Engineer: A phenylalanine on a loop of the target, diguanylate cyclase, marks this site, and our 79-residue minibinder gathers hydrophobic side chains around it.

The target is MLQHYRMFAAYNAWANAFVYEEAAELSDDERKRDLGAFFRSVHATLNHVLYADRIWMTRFAGADTGPVKLDTILHDDFAALRDDREREDLRIIAFVDGMDAVRLEGTFSYTRGTPPKDYTDRYQTTLAHFFNHQTHHRGQVHAMLTMLGRPSPAIDLLYFLRSEDGRRFA

The starting binder is HRRLVTEREGRSFVRRLLFEAEIDDPEFEEEFLEVHMEATKSDEPLDIVRDFLRKKIPPEYVETLVGFVQNYVDHVVLQ

The two are predicted to dock like this:
């Protein structure tokens, strides 16, 4: 089980690098264009995923997130967004690498919602949600890149597992 | 043109929005669904939604949720 989440942490960083490379080829106007997606644009969707990841990482660390605002834009500047995504991916890898099987089989507690409520959840199922949520929104960005005339990057997990970076998990 | 939205479609959107907004309140969900369905039929949909939300959630979140309803109206209702 622990190697499963180490694989997903490495996959997340790998997949984000490809998605952000294609997003970097767009103009700022294209990244911010309202394409009718749930979060409207490429830029807003990428900010949402990063924000959600930061919220969960804060909860995993046992800290209070404060109020959560769904439409938060962490970075208006794409270069800053990309840099922060890369740093967060490294933080996620380090978090999972520092985890052991006993902790992974346990629970953690946090406060969330409007109004705030207390939750106690299993690490296993919450980490599954965490990585699944990333893949969900990466899929939305993948589709939006095609709508904007860019090649959709080949980011299936199987391609990662066959790459140099992912082979150790296959 | 204005597309008619079914209760199923409206519920799907409302559930997704409230999940993403971390609002876990089934009674609020049903009330918001009713308001949302009324809004999809209205010439002034955002006023209806805004008036409801101002009474139910902290004021700093009202325009966030209104913005998602506006997106729905613009891209799903008013094709």

How do they meet?

Analyst: That residue is the target's Phe38, contacted by the binder's helices 1 and 4. The binder loop after helix 1 lies against target Arg112 and Thr114. All structures and binding changes here are computed predictions, not measurements.

Engineer: Binder Gln70, in helix 4, grazes target Arg40. Should I expect Q70E to leave binding intact, or change it?

Analyst: Leave it intact, by the prediction. Glu70 forms a salt bridge with Arg40, but such pairs often gain little when they compete with water. The starting design remains the incumbent.

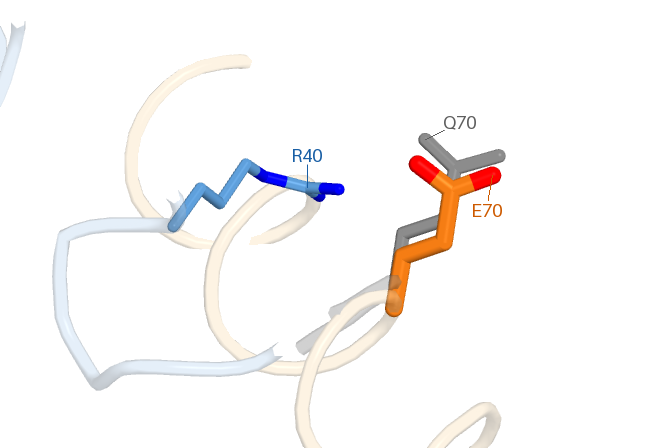
Q70E beside target Arg40, with the old side chain gray, the new one orange and target residues blue. Each close-up shows one of several predicted models, with close polar atoms joined by dashes; some don't hold up in repeat predictions, and the text doesn't count them.

Engineer: In helix 4, binder Thr64 hydrogen-bonds to target Asp71, and binder Phe68 rests against target Phe38, Phe39 and Leu70. Is T64N with F68I a stronger binder than the incumbent, or a weaker one?

Analyst: A much weaker one, as modelled, and we drop it. It has no reliable placement on the target. Isoleucine may underfill the aromatic ring's space, or asparagine may fit poorly; this design cannot separate the two.

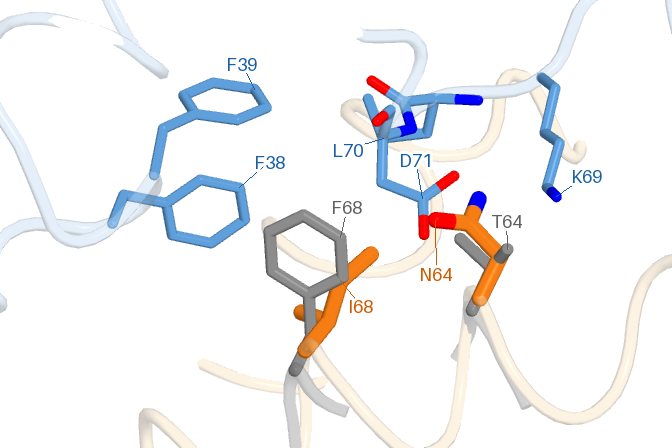
T64N and F68I overlaid on the incumbent's pose, with target Phe38, Phe39, Leu70 and Asp71.

Engineer: Ile23, in the binder's loop, only brushes target Thr114. Would ordering I23M give me a better binder?

Analyst: Yes, a better one is predicted, and it becomes the incumbent. Met23 settles against Thr114, probably because its unbranched chain reaches farther. Binder Arg16 gains a hydrogen bond to target His137, and binder Phe19 a backbone one to target Arg112, although binder Asp24 loses its bonds to target Lys117 and Tyr119.

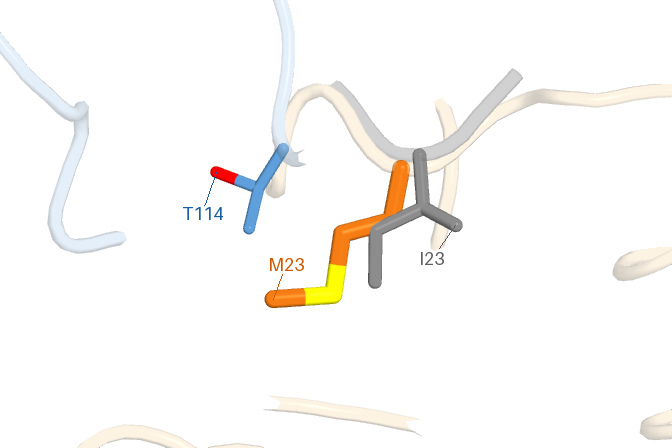
I23M beside target Thr114.

Engineer: Binder Thr64 now hydrogen-bonds to target Lys69 as well as Asp71. Would T64L hurt how the binder sticks?

Analyst: Yes, it's predicted to hurt badly, so threonine stays. No trustworthy complex emerges. Leucine has no hydroxyl and adds greasy bulk beside charged groups, which likely explains the loss.

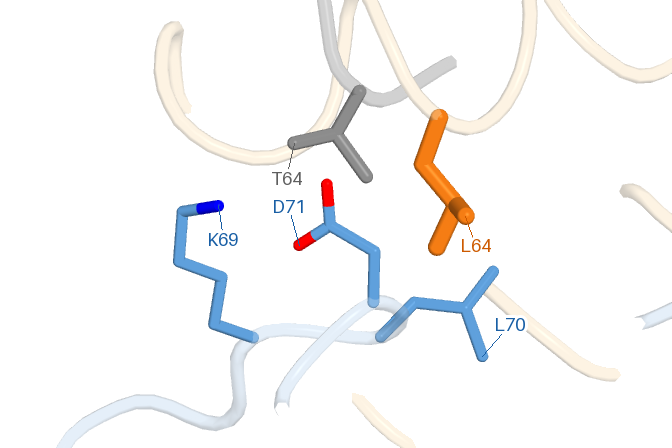
T64L overlaid on the incumbent's pose, with target Lys69, Leu70 and Asp71.

Engineer: Binder Met23 leans on target Thr114, while binder Val69, in helix 4, has no lasting target contact. Classify M23I with V69A as affinity-enhancing, affinity-reducing or neutral.

Analyst: Affinity-reducing in the model, so neither is kept. Ile23 hardly reaches Thr114, and the hydrogen bonds that arrived with methionine disappear. That fits the earlier comparison, though Ala69, still clear of the target, could contribute through the binder's own packing.

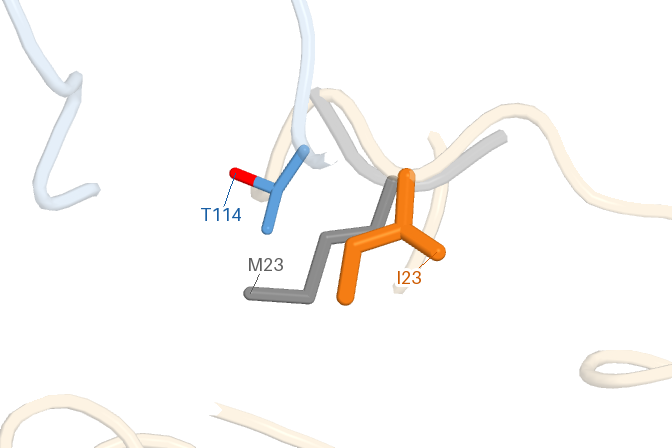
M23I beside target Thr114.

Engineer: Binder Arg16, in helix 1, lies against target Phe38 and hydrogen-bonds to target His136 and His137. Verdict on R16E?

Analyst: Predicted beneficial, and it is the new incumbent. Glu16 keeps the Phe38 contact but gives up both histidines. The contacts don't explain the gain, though they suggest those hydrogen bonds are dispensable.

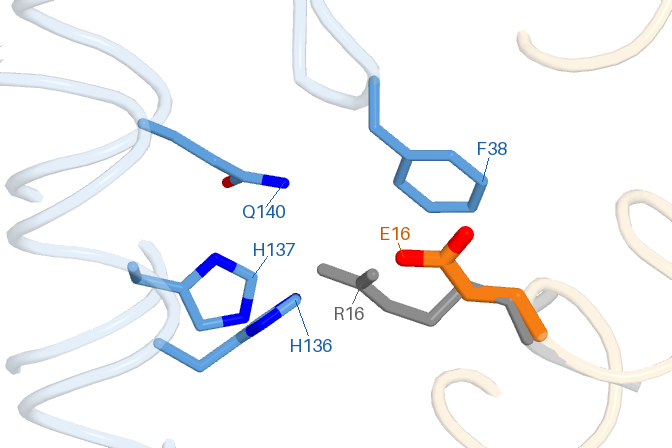
R16E with target Phe38, His136, His137 and Gln140.

Engineer: Further along helix 1, binder Glu20 hydrogen-bonds to target His48 and His133 and touches target Leu70. Should I expect E20K to change binding?

Analyst: Yes, for the better, the model says, so we carry it forward. Lys20 lacks those hydrogen bonds in this design but lies against target Phe38, Phe39 and Leu70, and binder Phe68 adds contact with target Asp71. Lysine's long hydrocarbon stem plausibly suits this hydrophobic patch better than a carboxylate does.

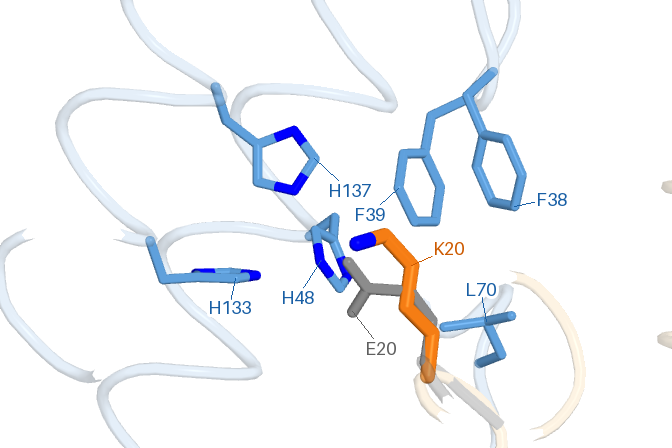
E20K with target Phe38, Phe39, His48, Leu70, His133 and His137.

Engineer: Binder Glu22, in the loop, forms salt bridges with target Arg59 and Arg112, touches target Val68 and pairs its backbone with target Thr114. Is E22S stronger or weaker than the incumbent?

Analyst: Far weaker by prediction, and it is set aside. The model cannot place it convincingly. Serine is short and uncharged, so it presumably leaves both arginines without their partner.

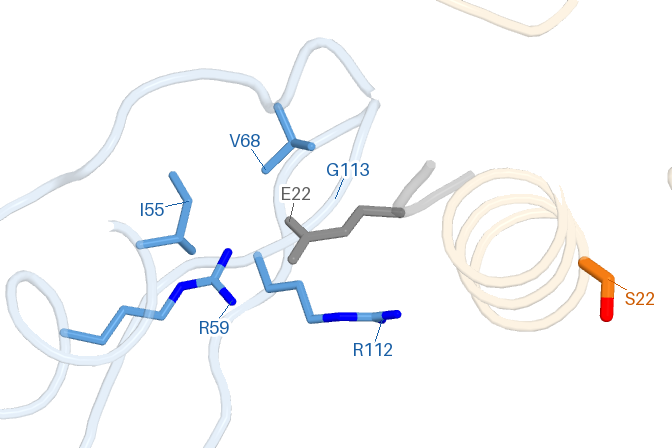
E22S overlaid on the incumbent's pose, with target Arg59, Val68 and Arg112.

Engineer: Binder Ala21, at the end of helix 1, touches target Leu70. Would ordering A21M give me a better binder?

Analyst: No, a worse one is expected, so alanine stays. Met21 reaches target Lys69 as well as Leu70, but binder Thr64 loses its hydrogen bond to target Asp71. The extra bulk may nudge that target loop away from helix 4.

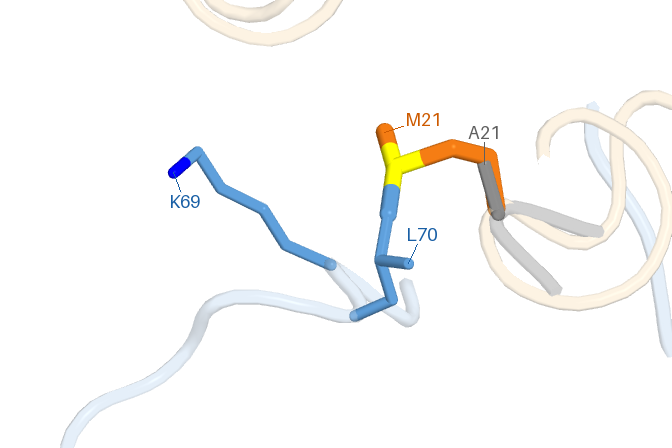
A21M beside target Lys69 and Leu70.

Engineer: Binder Lys20 and Phe68 both contact target Phe38, Phe39 and Leu70, and Phe68 also meets target Asp71. Would K20R with F68W hurt?

Analyst: Yes, it's predicted to hurt severely, and the incumbent stands. Arg20 hydrogen-bonds to target His133, His136 and His137 but leaves Leu70. Trp68 keeps its neighbours and bonds to Phe38's backbone. Yet binder Thr64 loses its hold on target Lys69 and Asp71. Either larger side chain might be wedging the surfaces apart, despite the new bonds.

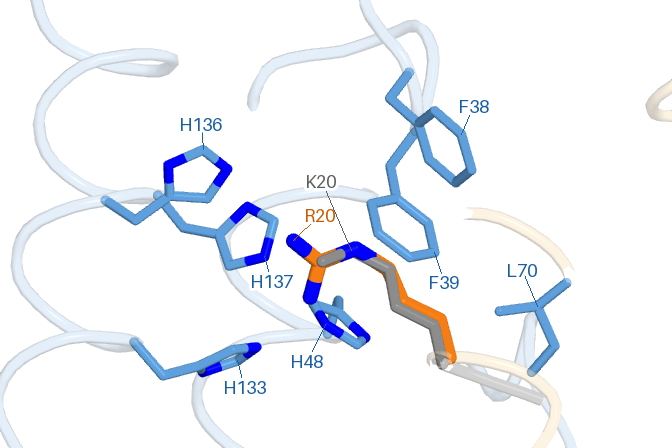
K20R with target Phe38, Phe39, Leu70, His133, His136 and His137.

Engineer: Thr6 sits in a binder loop without steady target contact, and binder Phe19, in helix 1, bonds through its backbone to target Arg112. How would you classify T6S with F19L?

Analyst: As affinity-enhancing, computationally, and both enter the incumbent. Ser6 stays off the target, Leu19 retains the backbone bond, and binder Lys20 gains a hydrogen bond to target His133. Leucine may let the helix seat better, but neither mutation appears alone, so the credit is unassigned.

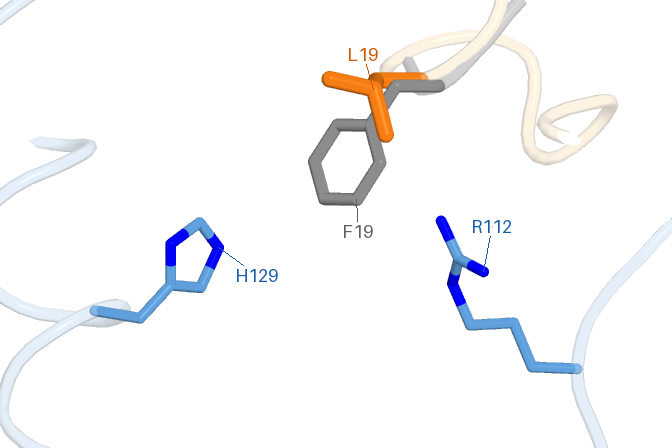
F19L with target Arg112 and His129.

Engineer: Binder Glu22 bridges target Arg59 and Arg112, and binder Phe68 sits against the target's phenylalanines and Leu70. Verdict on E22M with F68I?

Analyst: Strongly detrimental in the prediction; we keep neither. There is no dependable bound arrangement to inspect. Methionine offers length without charge, and isoleucine removes the ring, so either could be responsible.

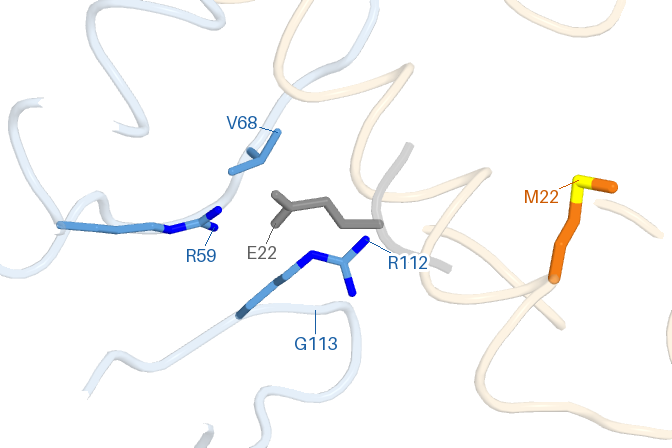
E22M overlaid on the incumbent's pose, with target Arg59, Val68 and Arg112.

Engineer: With binder Glu22 paired to those arginines, and binder His75 of helix 4 resting on target Gly36, should I expect E22Y with H75D to leave binding intact?

Analyst: No, expect a large change for the worse, so the incumbent holds. The binder's position becomes uncertain. Losing the carboxylate at 22 probably suffices, as E22S suggests, which leaves Asp75's effect unknown.

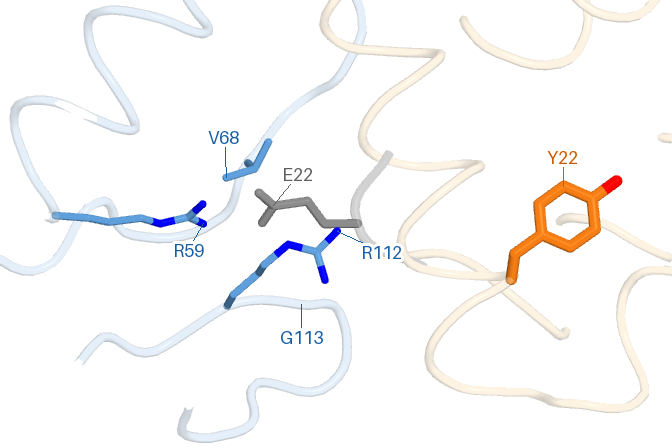
E22Y overlaid on the incumbent's pose, with target Arg59, Val68 and Arg112.

Engineer: Binder Leu17, in helix 1, presses on target Phe38. Which describes L17W better, a stronger binder or a weaker one?

Analyst: A far weaker one, as computed, so leucine remains. The model finds no convincing way to dock it. Tryptophan's broad ring is probably too large for the space beside Phe38.

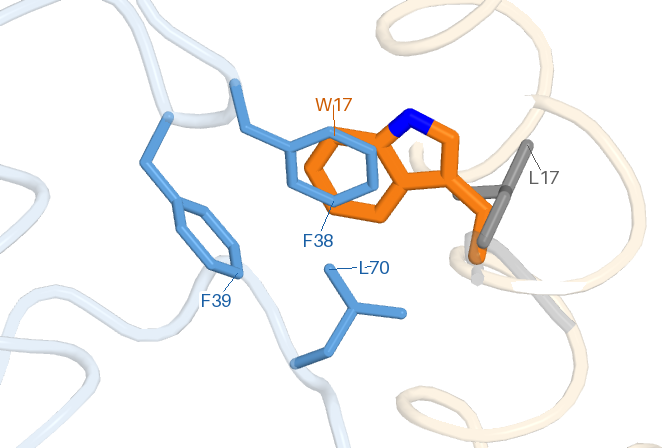
L17W with target Phe38, Phe39 and Leu70.

Engineer: Binder Thr64 packs against and hydrogen-bonds to target Asp71, while binder His75 touches target Gly36. Would ordering T64S with H75N give me a better binder?

Analyst: No, a much worse one is predicted, and we pass over it. Ser64 only skims target Lys69 and Asp71, Asn75 has no persistent contact, and binder Lys20 loses its bond to target His133. Threonine's methyl may help position its hydroxyl, but losing the histidine could matter too.

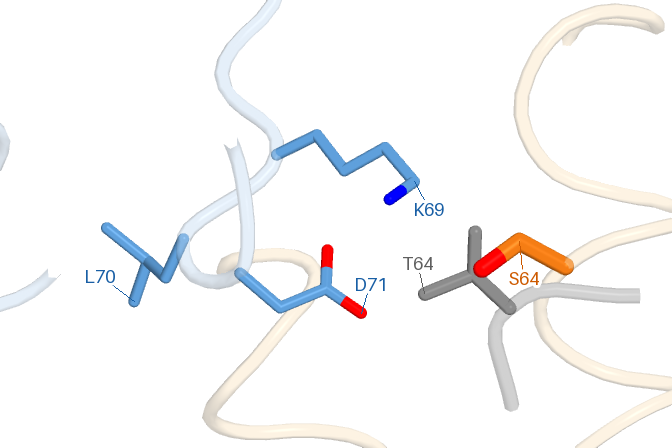
T64S with target Lys69, Leu70 and Asp71.

Engineer: Binder Leu19's steady contact is its backbone hydrogen bond to target Arg112. Would L19A hurt?

Analyst: Yes, it's predicted to hurt greatly, so Leu19 stays. Ala19 loses that bond, binder Lys20 lets go of target His133, and binder Ala21 leaves target Leu70. Since phenylalanine and leucine both support the bond, a sizeable hydrophobic side chain may hold this end of the helix in place.

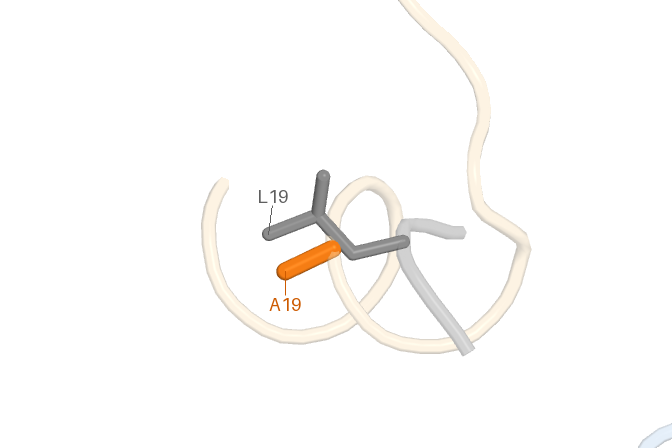
L19A, with no target residue close enough to be drawn.

Engineer: Binder Glu16 lies against target Phe38. Is E16Y affinity-enhancing, affinity-reducing or neutral?

Analyst: Sharply affinity-reducing in the model, and it is not kept. No binding mode is predicted with confidence. Arginine and glutamate both fit here with flexible stems, whereas a rigid ring may crowd Phe38.

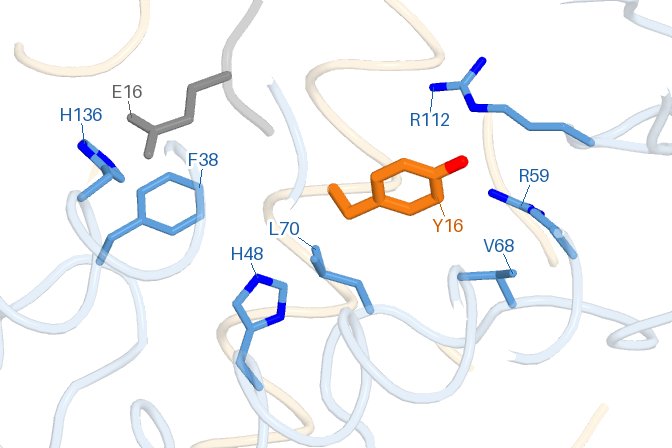
E16Y overlaid on the incumbent's pose, with target residues including Phe38 and His136.

Engineer: Binder Leu17 also sits against target Phe38. Verdict on L17I?

Analyst: Predicted to be very detrimental, leaving the incumbent unchanged. Its placement is unreliable. Isoleucine matches leucine's size but branches nearer the backbone, so together with L17W this suggests that shape matters as well as volume.

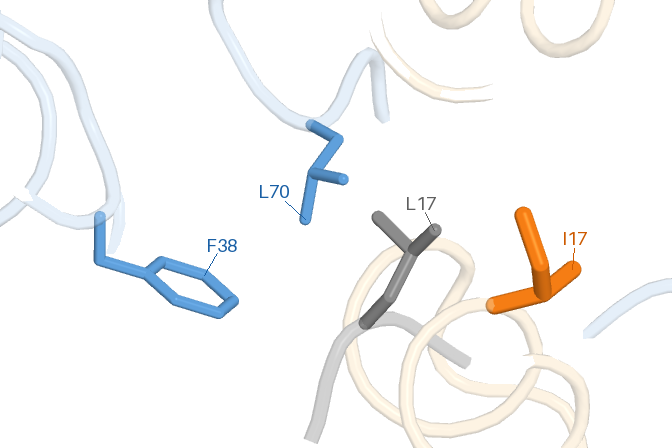
L17I beside target Phe38 and Leu70.

Engineer: Which design comes out best overall?

Analyst: The one carrying T6S, R16E, F19L, E20K and I23M. It is predicted to bind far better than the start, with a confidently modelled interface.

Its sequence is HRRLVSEREGRSFVRELLLKAEMDDPEFEEEFLEVHMEATKSDEPLDIVRDFLRKKIPPEYVETLVGFVQNYVDHVVLQ

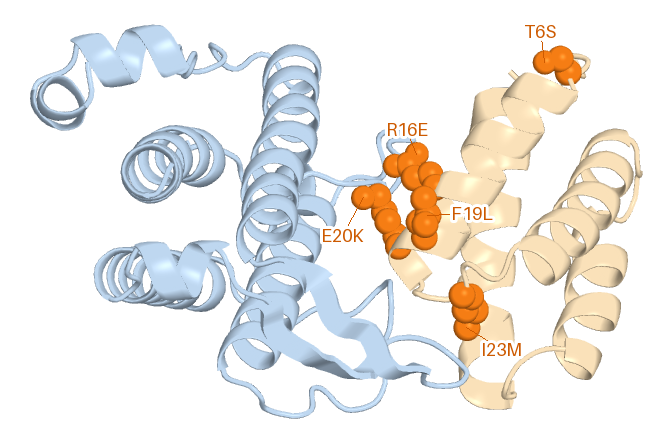
The whole final complex, with the target pale blue, the binder pale orange and side chains that differ from the start as orange spheres.

Engineer: What does this target want from a binder?

Analyst: The predictions favor a close fit around target Phe38, Phe39 and Leu70. On the binder, that means leucine at 17, a flexible side chain at 16, preferably glutamate, and lysine at 20, whose stem covers the patch while its tip reaches target His133 and His137. Binder Phe13 and Phe68 complete the cluster, although Phe13 is never varied and Phe68 changes only alongside other mutations.

They also favor binder Glu22 between target Arg59 and Arg112, Met23 against target Thr114, and Thr64 bonded to target Asp71. Binder position 19 appears to need hydrophobic bulk, and 21 does better as alanine than methionine.

The things to avoid are large rings at 16 or 17, isoleucine at 17, an uncharged residue at 22, and leucine at 64. Extra salt bridges and hydrogen bonds alone do not ensure better predicted binding, especially when they come at the expense of the existing fit.